Side-chain replacements in a minibinder against a Bacteroidota STAS domain-containing protein

Target, a STAS domain-containing protein from Bacteroidota: MLLIERTSHDDLKVRFRNLTRLTAEKASRLNEDIAGYLESPCRCLNLDMEGIHFIDAKSFDVLVRLHYVLEERGIRLFLRNVSDEIWDLIDLMQLTGTFHIERTQVAPYEVPVPNPYLS

Starting binder: MSAKEIRKMMKKVLKNLGKKTIKELWKELREIYKEIRKIRNEEAAKKLKEEFYKILDKVQEKAFKAKQ

A model of the two together, with the target as the first chain:
């Protein structure tokens, strides 16, 4: 099940409820479930990867396709809270240049503001 | 590298799942994927990629269970 929330005028946040393993089936449902939300203005779709520690390889084909579909509409796909092991997987698949990625932050010693992610 | 040679590399990864570290297996998988991307015949490349995906999922499964 997807949780979809408009967090601002320009931003959608998408999260999988209680998911540790992303499969192609679940990734494909993301395409279906977000379609109605794309009728409203949006510049960034933030896919929250928190808790996900396994992505089956075919899921990447689905995510790459989603990236390009969103790009055609002027929408940036951003992967948030990407764990070290998922980062390594994206890197192995040579997709770090395709996706916009924010890795999971270890709470820094001093962070005066919420982590402003710069691309 | 030929498709046959790439399949030999993939078989070796499978045989070594219990014998090598995750780091070593990742390094081999990265090299295999790079060679698959060099294959010009689209049908052959697609078949190799699908075979590779099954192996990558197995290695990722090993890594996932090691963290439990």
């Amino acid at each position: 099940m997807l949780l979809i929330e408009r967090t601002s005028h320009d931003d959608l946040k998408v999260r999988f409820r209680n998911l540790t393993r992303l499969t192609a089936e679940k990734a494909s449902r993301l395409n279906e479930d977000i379609a109605g939300y794309l009728e409203s203005p949006c510049r960034c779709l933030n896919l929250d990867m928190e808790g996900i520690h396994f992505i089956d390889a075919k899921s990447f084909d689905v995510l790459v396709r989603l990236h390009y579909v969103l790009e055609e509409r002027g929408i940036r796909l951003f992967l948030r809270n990407v764990s070290d092991e998922i980062w390594d997987l994206i890197d192995l698949m040579q997709l770090t240049g395709t996706f916009h990625i924010e890795r999971t932050q270890v709470a820094p010693y001093e962070v005066p503001v919420p982590n402003p992610y710069l691309s | 590298m030929s498709a046959k040679e790439i399949r030999k590399m993939m078989k070796k990864v499978l045989k070594n799942l219990g014998k090598k570290t995750i780091k070593e297996l990742w390094k081999e998988l990265r090299e295999i994927y790079k060679e698959i991307r060099k294959i010009r015949n689209e049908e052959a490349a697609k078949k190799l990629k699908e075979e590779f995906y099954k192996i990558l999922d197995k290695v990722q499964e090993k890594a996932f269970k090691a963290k439990q």

All structures and effects here come from comparing predicted interfaces, and none is measured.

The first trial, R30K+F52D, is predicted to be strongly affinity-reducing. In the starting binder, Arg30 on helix 2 forms a salt bridge with target Asp91, and Phe52 on helix 3 rests against target Leu92. The variant cannot be placed reliably. Putting a carboxylate beside a leucine is a plausible cause, though the replacements are not separated.

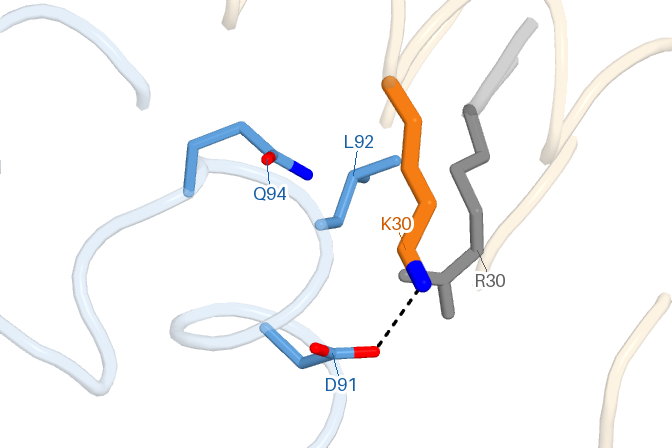
R30K near target Asp91, Leu92 and Gln94, with the old side chain gray, the new one orange and target residues blue. The close-ups each come from a single predicted structure, whose polar contacts are dashed; some don't hold up in repeat predictions, and the text doesn't count them.

The predicted affinity conferred by K34R+F64P trails that of the incumbent, still the starting design. Binder position 34 only grazes target Gln94 either way. Binder Phe64 covers target Arg21, His53 and Phe54, whereas proline makes no lasting contact and may distort helix 3. The salt bridge from binder Lys67 to target Glu85 also disappears.

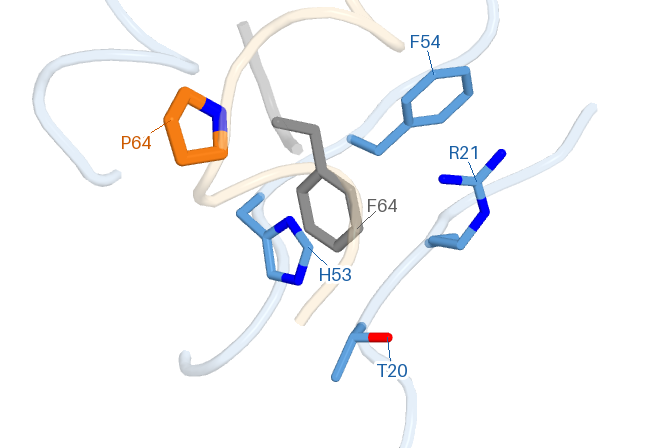
F64P with target Thr20, Arg21, His53 and Phe54.

In simulations, the Y33E variant binds far less favorably than the incumbent. Binder Tyr33, on helix 2, lies against target Met93, while glutamate only skims target Leu92 and Gln94. Binder Phe52 also loses Leu92, and gains elsewhere do not compensate. This nonpolar patch probably suits a ring better than a charge.

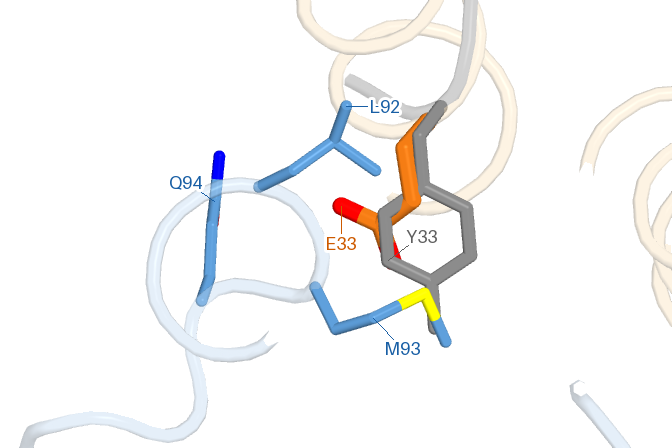
Y33E with target Leu92, Met93 and Gln94.

Per the model, R30Y+L56V probably impairs recognition of the target. Binder Tyr30 touches target Asp91, Leu92 and Gln94 but cannot form the salt bridge. On binder helix 3, the shorter Val56 keeps target Leu92 and trades Leu89 for Ala57. Either the lost charge or the lost reach could be responsible.

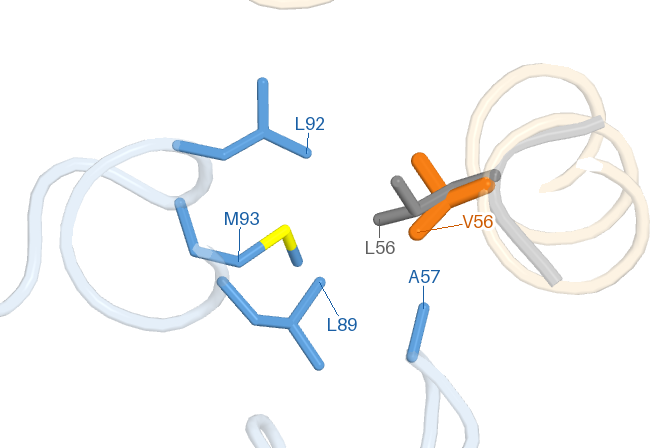
L56V with target Ala57, Leu89, Leu92 and Met93.

K23I+K34R is predicted to be affinity-enhancing. Binder Lys23, on helix 2, has no stable partner, whereas isoleucine meets Leu118 near the target's C-terminus. Binder Arg34 remains at the fringe of target Gln94. The new hydrophobic contact is a possible explanation, though it is not isolated. Both replacements are carried forward.

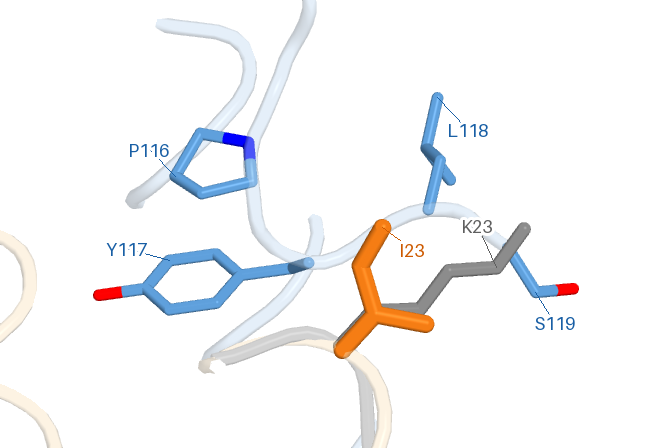
K23I with target Pro116, Tyr117, Leu118 and Ser119, the old binder laid onto the new pose.

The computed affinity conferred by K67R exceeds that of the incumbent. At the end of binder helix 3, arginine retains the salt bridge to target Glu85 while touching and hydrogen-bonding to target His53. Its broad guanidinium group seems able to serve both partners. Binder Arg30 also gains target Leu92, and binder Phe64 gains Thr20. The replacement is kept.

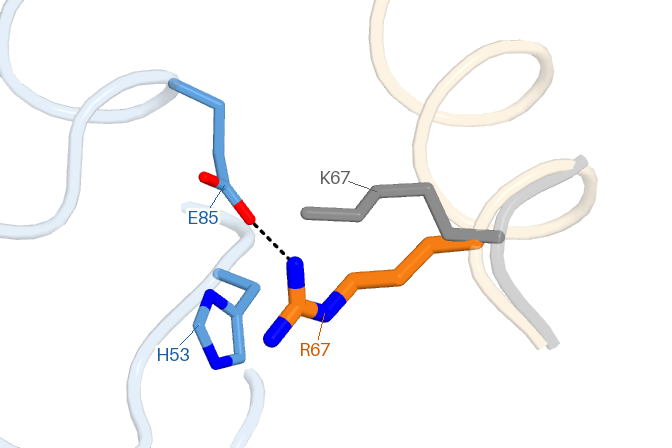
K67R with target His53 and Glu85.

In simulations, Y53F+D57F binds much less favorably than the incumbent. On helix 3, binder Tyr53 lies across target Ala57, Lys58, Asp61 and Met93, hydrogen-bonding to Asp61. Binder Asp57 bonds to the backbone of target Ala57. Phenylalanine side chains can make neither bond, which may be why no dependable complex emerges.

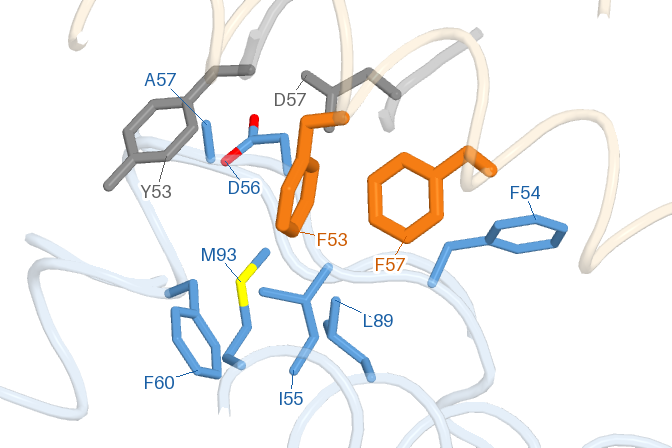
Y53F+D57F with target Phe54, Ile55, Asp56, Ala57 and Met93.

Per the model, Y53L probably weakens recognition. Binder Leu53 holds on to target Ala57 and Met93 but gives up Lys58 and Asp61, including the hydrogen bond. Despite added contacts from binder Tyr33 and Gln60, covering only the nonpolar part of this site appears insufficient.

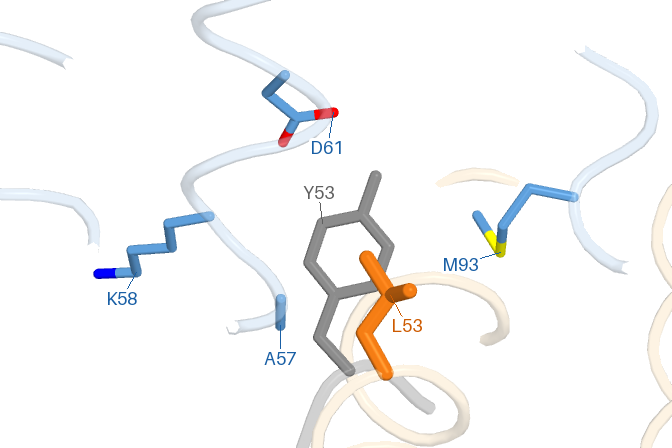
Y53L with target Ala57, Lys58, Asp61 and Met93.

R37M+L56Y is predicted to be affinity-enhancing. On binder helix 2, Met37 gives up arginine's hydrogen bond to target Gln94. Binder Leu56 contacts target Leu89 and Leu92, whereas tyrosine spans target Asp56, Ala57, Leu89 and Met93 and bonds to the Ile55 backbone. Binder Tyr33 gains target Gln94, and binder Phe52 gains Met93. The tyrosine's reach and polar tip plausibly explain the improvement, although only the pair is tested. Both join the incumbent.

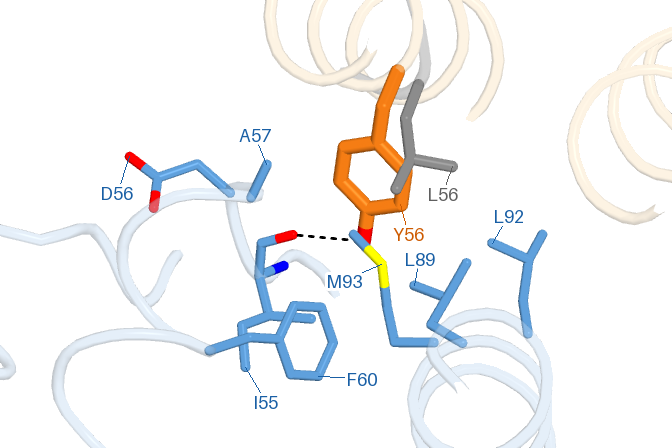
L56Y with target Ile55, Asp56, Ala57, Leu89, Leu92 and Met93.

The expected affinity of Y53V+D57Y falls far below the incumbent's. The model finds no trustworthy arrangement. Valine cannot reproduce binder Tyr53's bond to target Asp61, and a bulky ring at binder position 57 may fit poorly where aspartate meets the target backbone.

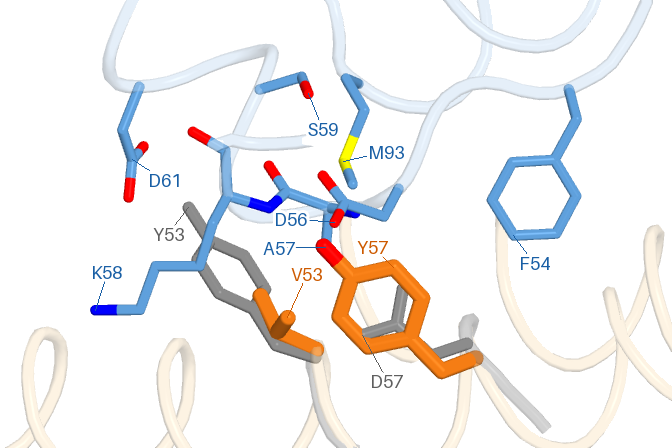
Y53V+D57Y laid onto the earlier pose, with target Asp56, Ala57, Lys58, Asp61 and Met93.

In simulations, F52M+R67M binds far less favorably than the incumbent. Binder Phe52 covers target Leu92 and Met93, but methionine only brushes Met93. Neutral binder Met67 loses the salt bridge to target Glu85. Binder Tyr56 picks up target Leu92, apparently too little to offset two weakened sites.

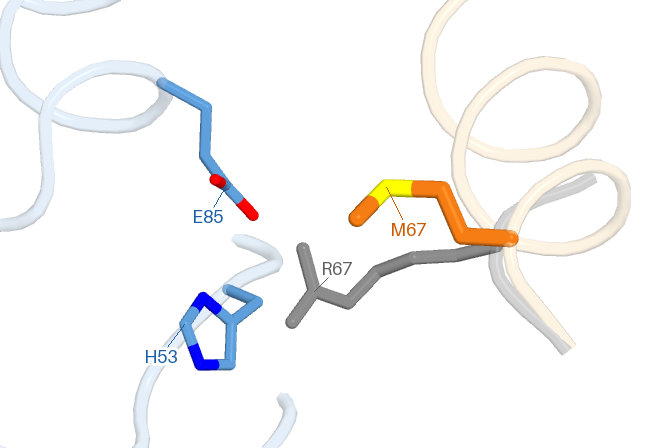
R67M with target His53 and Glu85.

Per the model, Q60H+F64L probably impairs recognition severely. Binder Gln60, on helix 3, lies along target Phe54 and Ile55 and bonds to the Ile55 backbone. Histidine keeps these contacts, adding target Leu89 and a bond to the His53 backbone. However, binder Leu64 loses target Arg21, and binder Phe52 loses Leu92. The contacts do not readily explain so large a drop.

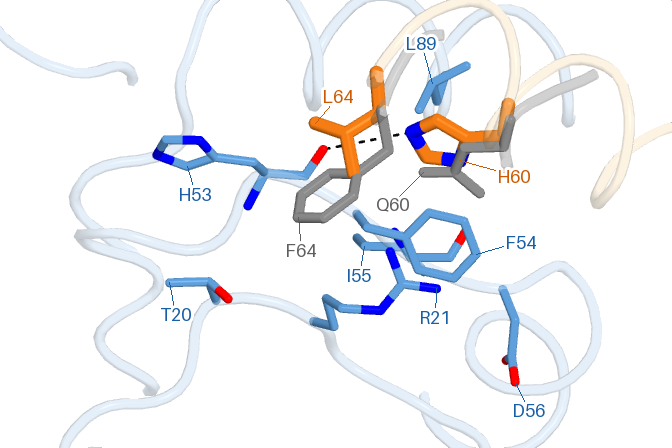
Q60H+F64L with target Arg21, His53, Phe54, Ile55 and Leu89.

Y33W+E61I is predicted to be affinity-reducing. Binder Trp33 keeps target Met93 and Gln94 and adds a bond to the Met93 backbone. On binder helix 3, Ile61 touches target Phe54 but forfeits glutamate's salt bridge to Arg21. Binder Arg67 gains a bond to the target His53 backbone, while binder Phe52 loses Leu92. The losses seem to outweigh the new bonds.

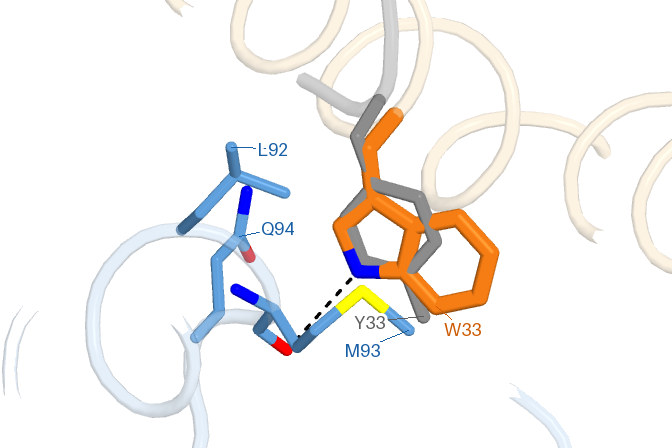
Y33W with target Leu92, Met93 and Gln94.

The computed affinity conferred by L29K+Y33W trails the incumbent's by a wide margin. Binder Trp33 makes the same contacts as in the previous trial. On helix 2, binder Lys29 presses against target Leu92, which leucine hardly reaches. Binder Ile22 and Ile23 gain target Tyr117, but binder Trp26 trades Leu89 for Asp88, and binder Phe52 loses Leu92 and Met93. The charge, the larger ring or both may disturb this hydrophobic cluster.

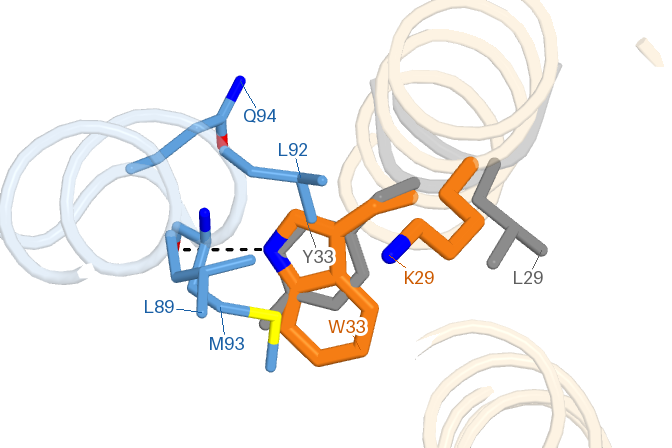
L29K+Y33W with target Leu89, Leu92, Met93 and Gln94.

In simulations, Q60I+F64W binds much less favorably than the incumbent. Binder Ile60 touches target Phe54 and Leu89 but cannot bond to the Ile55 backbone. Binder Trp64 keeps target Arg21 and Phe54 but loses His53, and binder Arg30 loses Leu92. This target loop may need a precise fit more than added hydrophobic bulk.

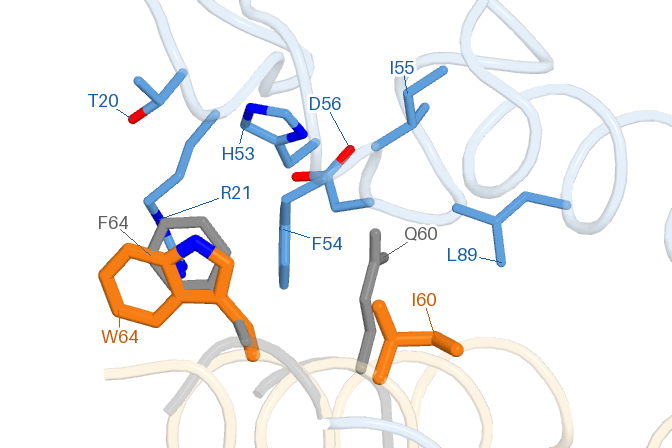
Q60I+F64W with target Arg21, His53, Phe54, Ile55 and Leu89.

Per the model, M37Q+Q60W probably damages recognition badly. The variant's position on the target is left uncertain. Binder Met37 is marginal to the interface, so suspicion falls on the large indole replacing binder Gln60 beside the target Ile55 backbone, though it is not tested alone.

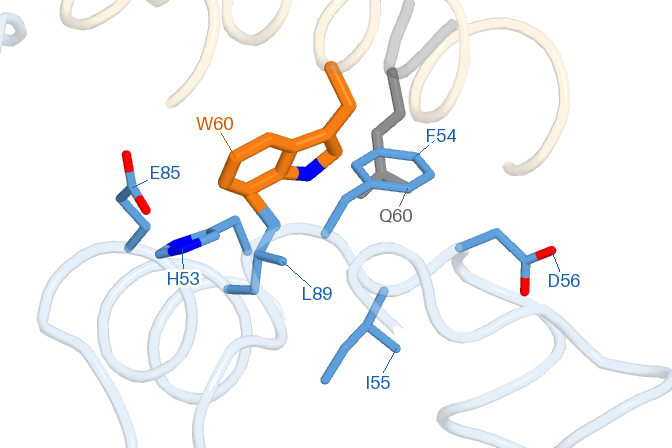
Q60W with target His53, Phe54, Ile55 and Leu89.

Y53F is predicted to be affinity-reducing. Like leucine, binder Phe53 retains target Ala57 and Met93 while losing Lys58 and Asp61. Only the hydroxyl is removed, which points to its hydrogen bond with target Asp61 as a real contributor in the model.

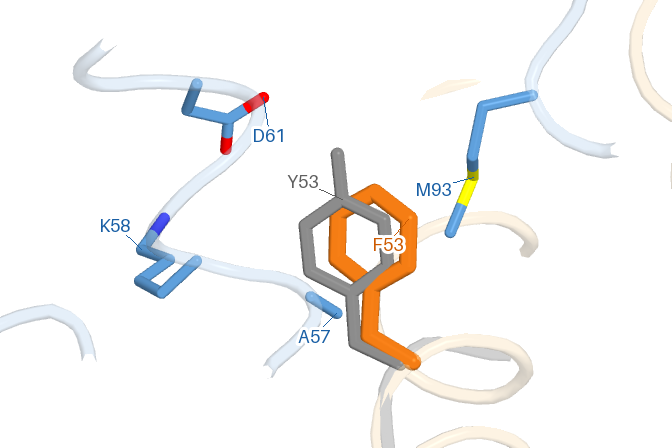
Y53F with target Ala57, Lys58, Asp61 and Met93.

The expected affinity of F52L+Y53R falls well short of the incumbent's, by a large margin. No reliable complex is obtained. Binder Arg53 could in principle pair with target Asp61, but it would sit near Lys58, and the variant removes both neighboring rings from target Met93.

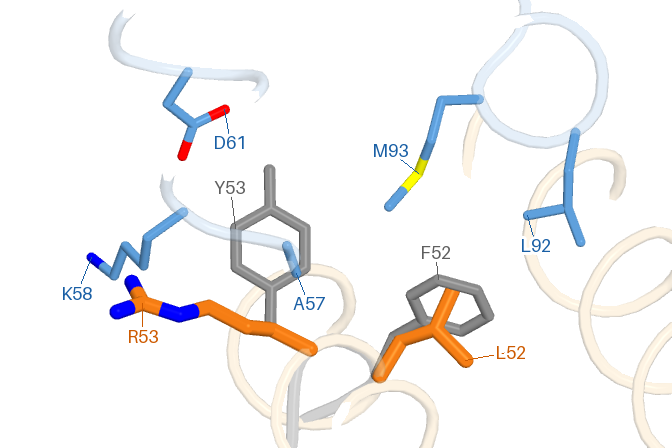
F52L+Y53R laid onto the earlier pose, with target Ala57, Lys58, Asp61, Leu92 and Met93.

The best design overall is K23I+K34R+R37M+L56Y+K67R, with a confidently modelled interface and far better predicted binding than the start.

Final binder: MSAKEIRKMMKKVLKNLGKKTIIELWKELREIYREIMKIRNEEAAKKLKEEFYKIYDKVQEKAFKARQ

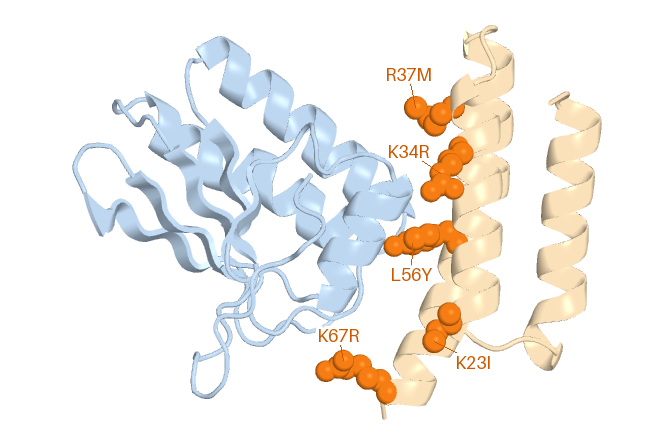
The final complex, with the target pale blue, the binder pale orange and side chains that differ from the start as orange spheres.

The predictions favor aromatic cover for target Leu89, Leu92 and Met93, supplied by binder Trp26, Tyr33, Phe52 and Tyr56. Tyrosine appears to suit binder positions 53 and 56 because it combines nonpolar contact with a hydrogen bond, to target Asp61 and the Ile55 backbone respectively. Along the target stretch from His53 to Ala57, the favored binder residues are Asp57 and Gln60 for backbone bonds and Phe64 for surface contact.

Around this core, the predictions favor complementary charges: binder Arg30 with target Asp91, binder Glu61 with target Arg21, and binder Arg67 with target Glu85. Binder Ile23 arrives in an improved pair, but its contact with target Leu118 is not an established part of the final interface.

The predictions disfavor charges at binder positions 29, 33 and 52, loss of the Tyr53 hydroxyl, bulky rings at 57 and 60, proline at 64, and removal of the salt bridges. Only K67R and the single replacements at binder positions 33 and 53 are isolated, so the other preferences rest on paired changes or modelled contacts.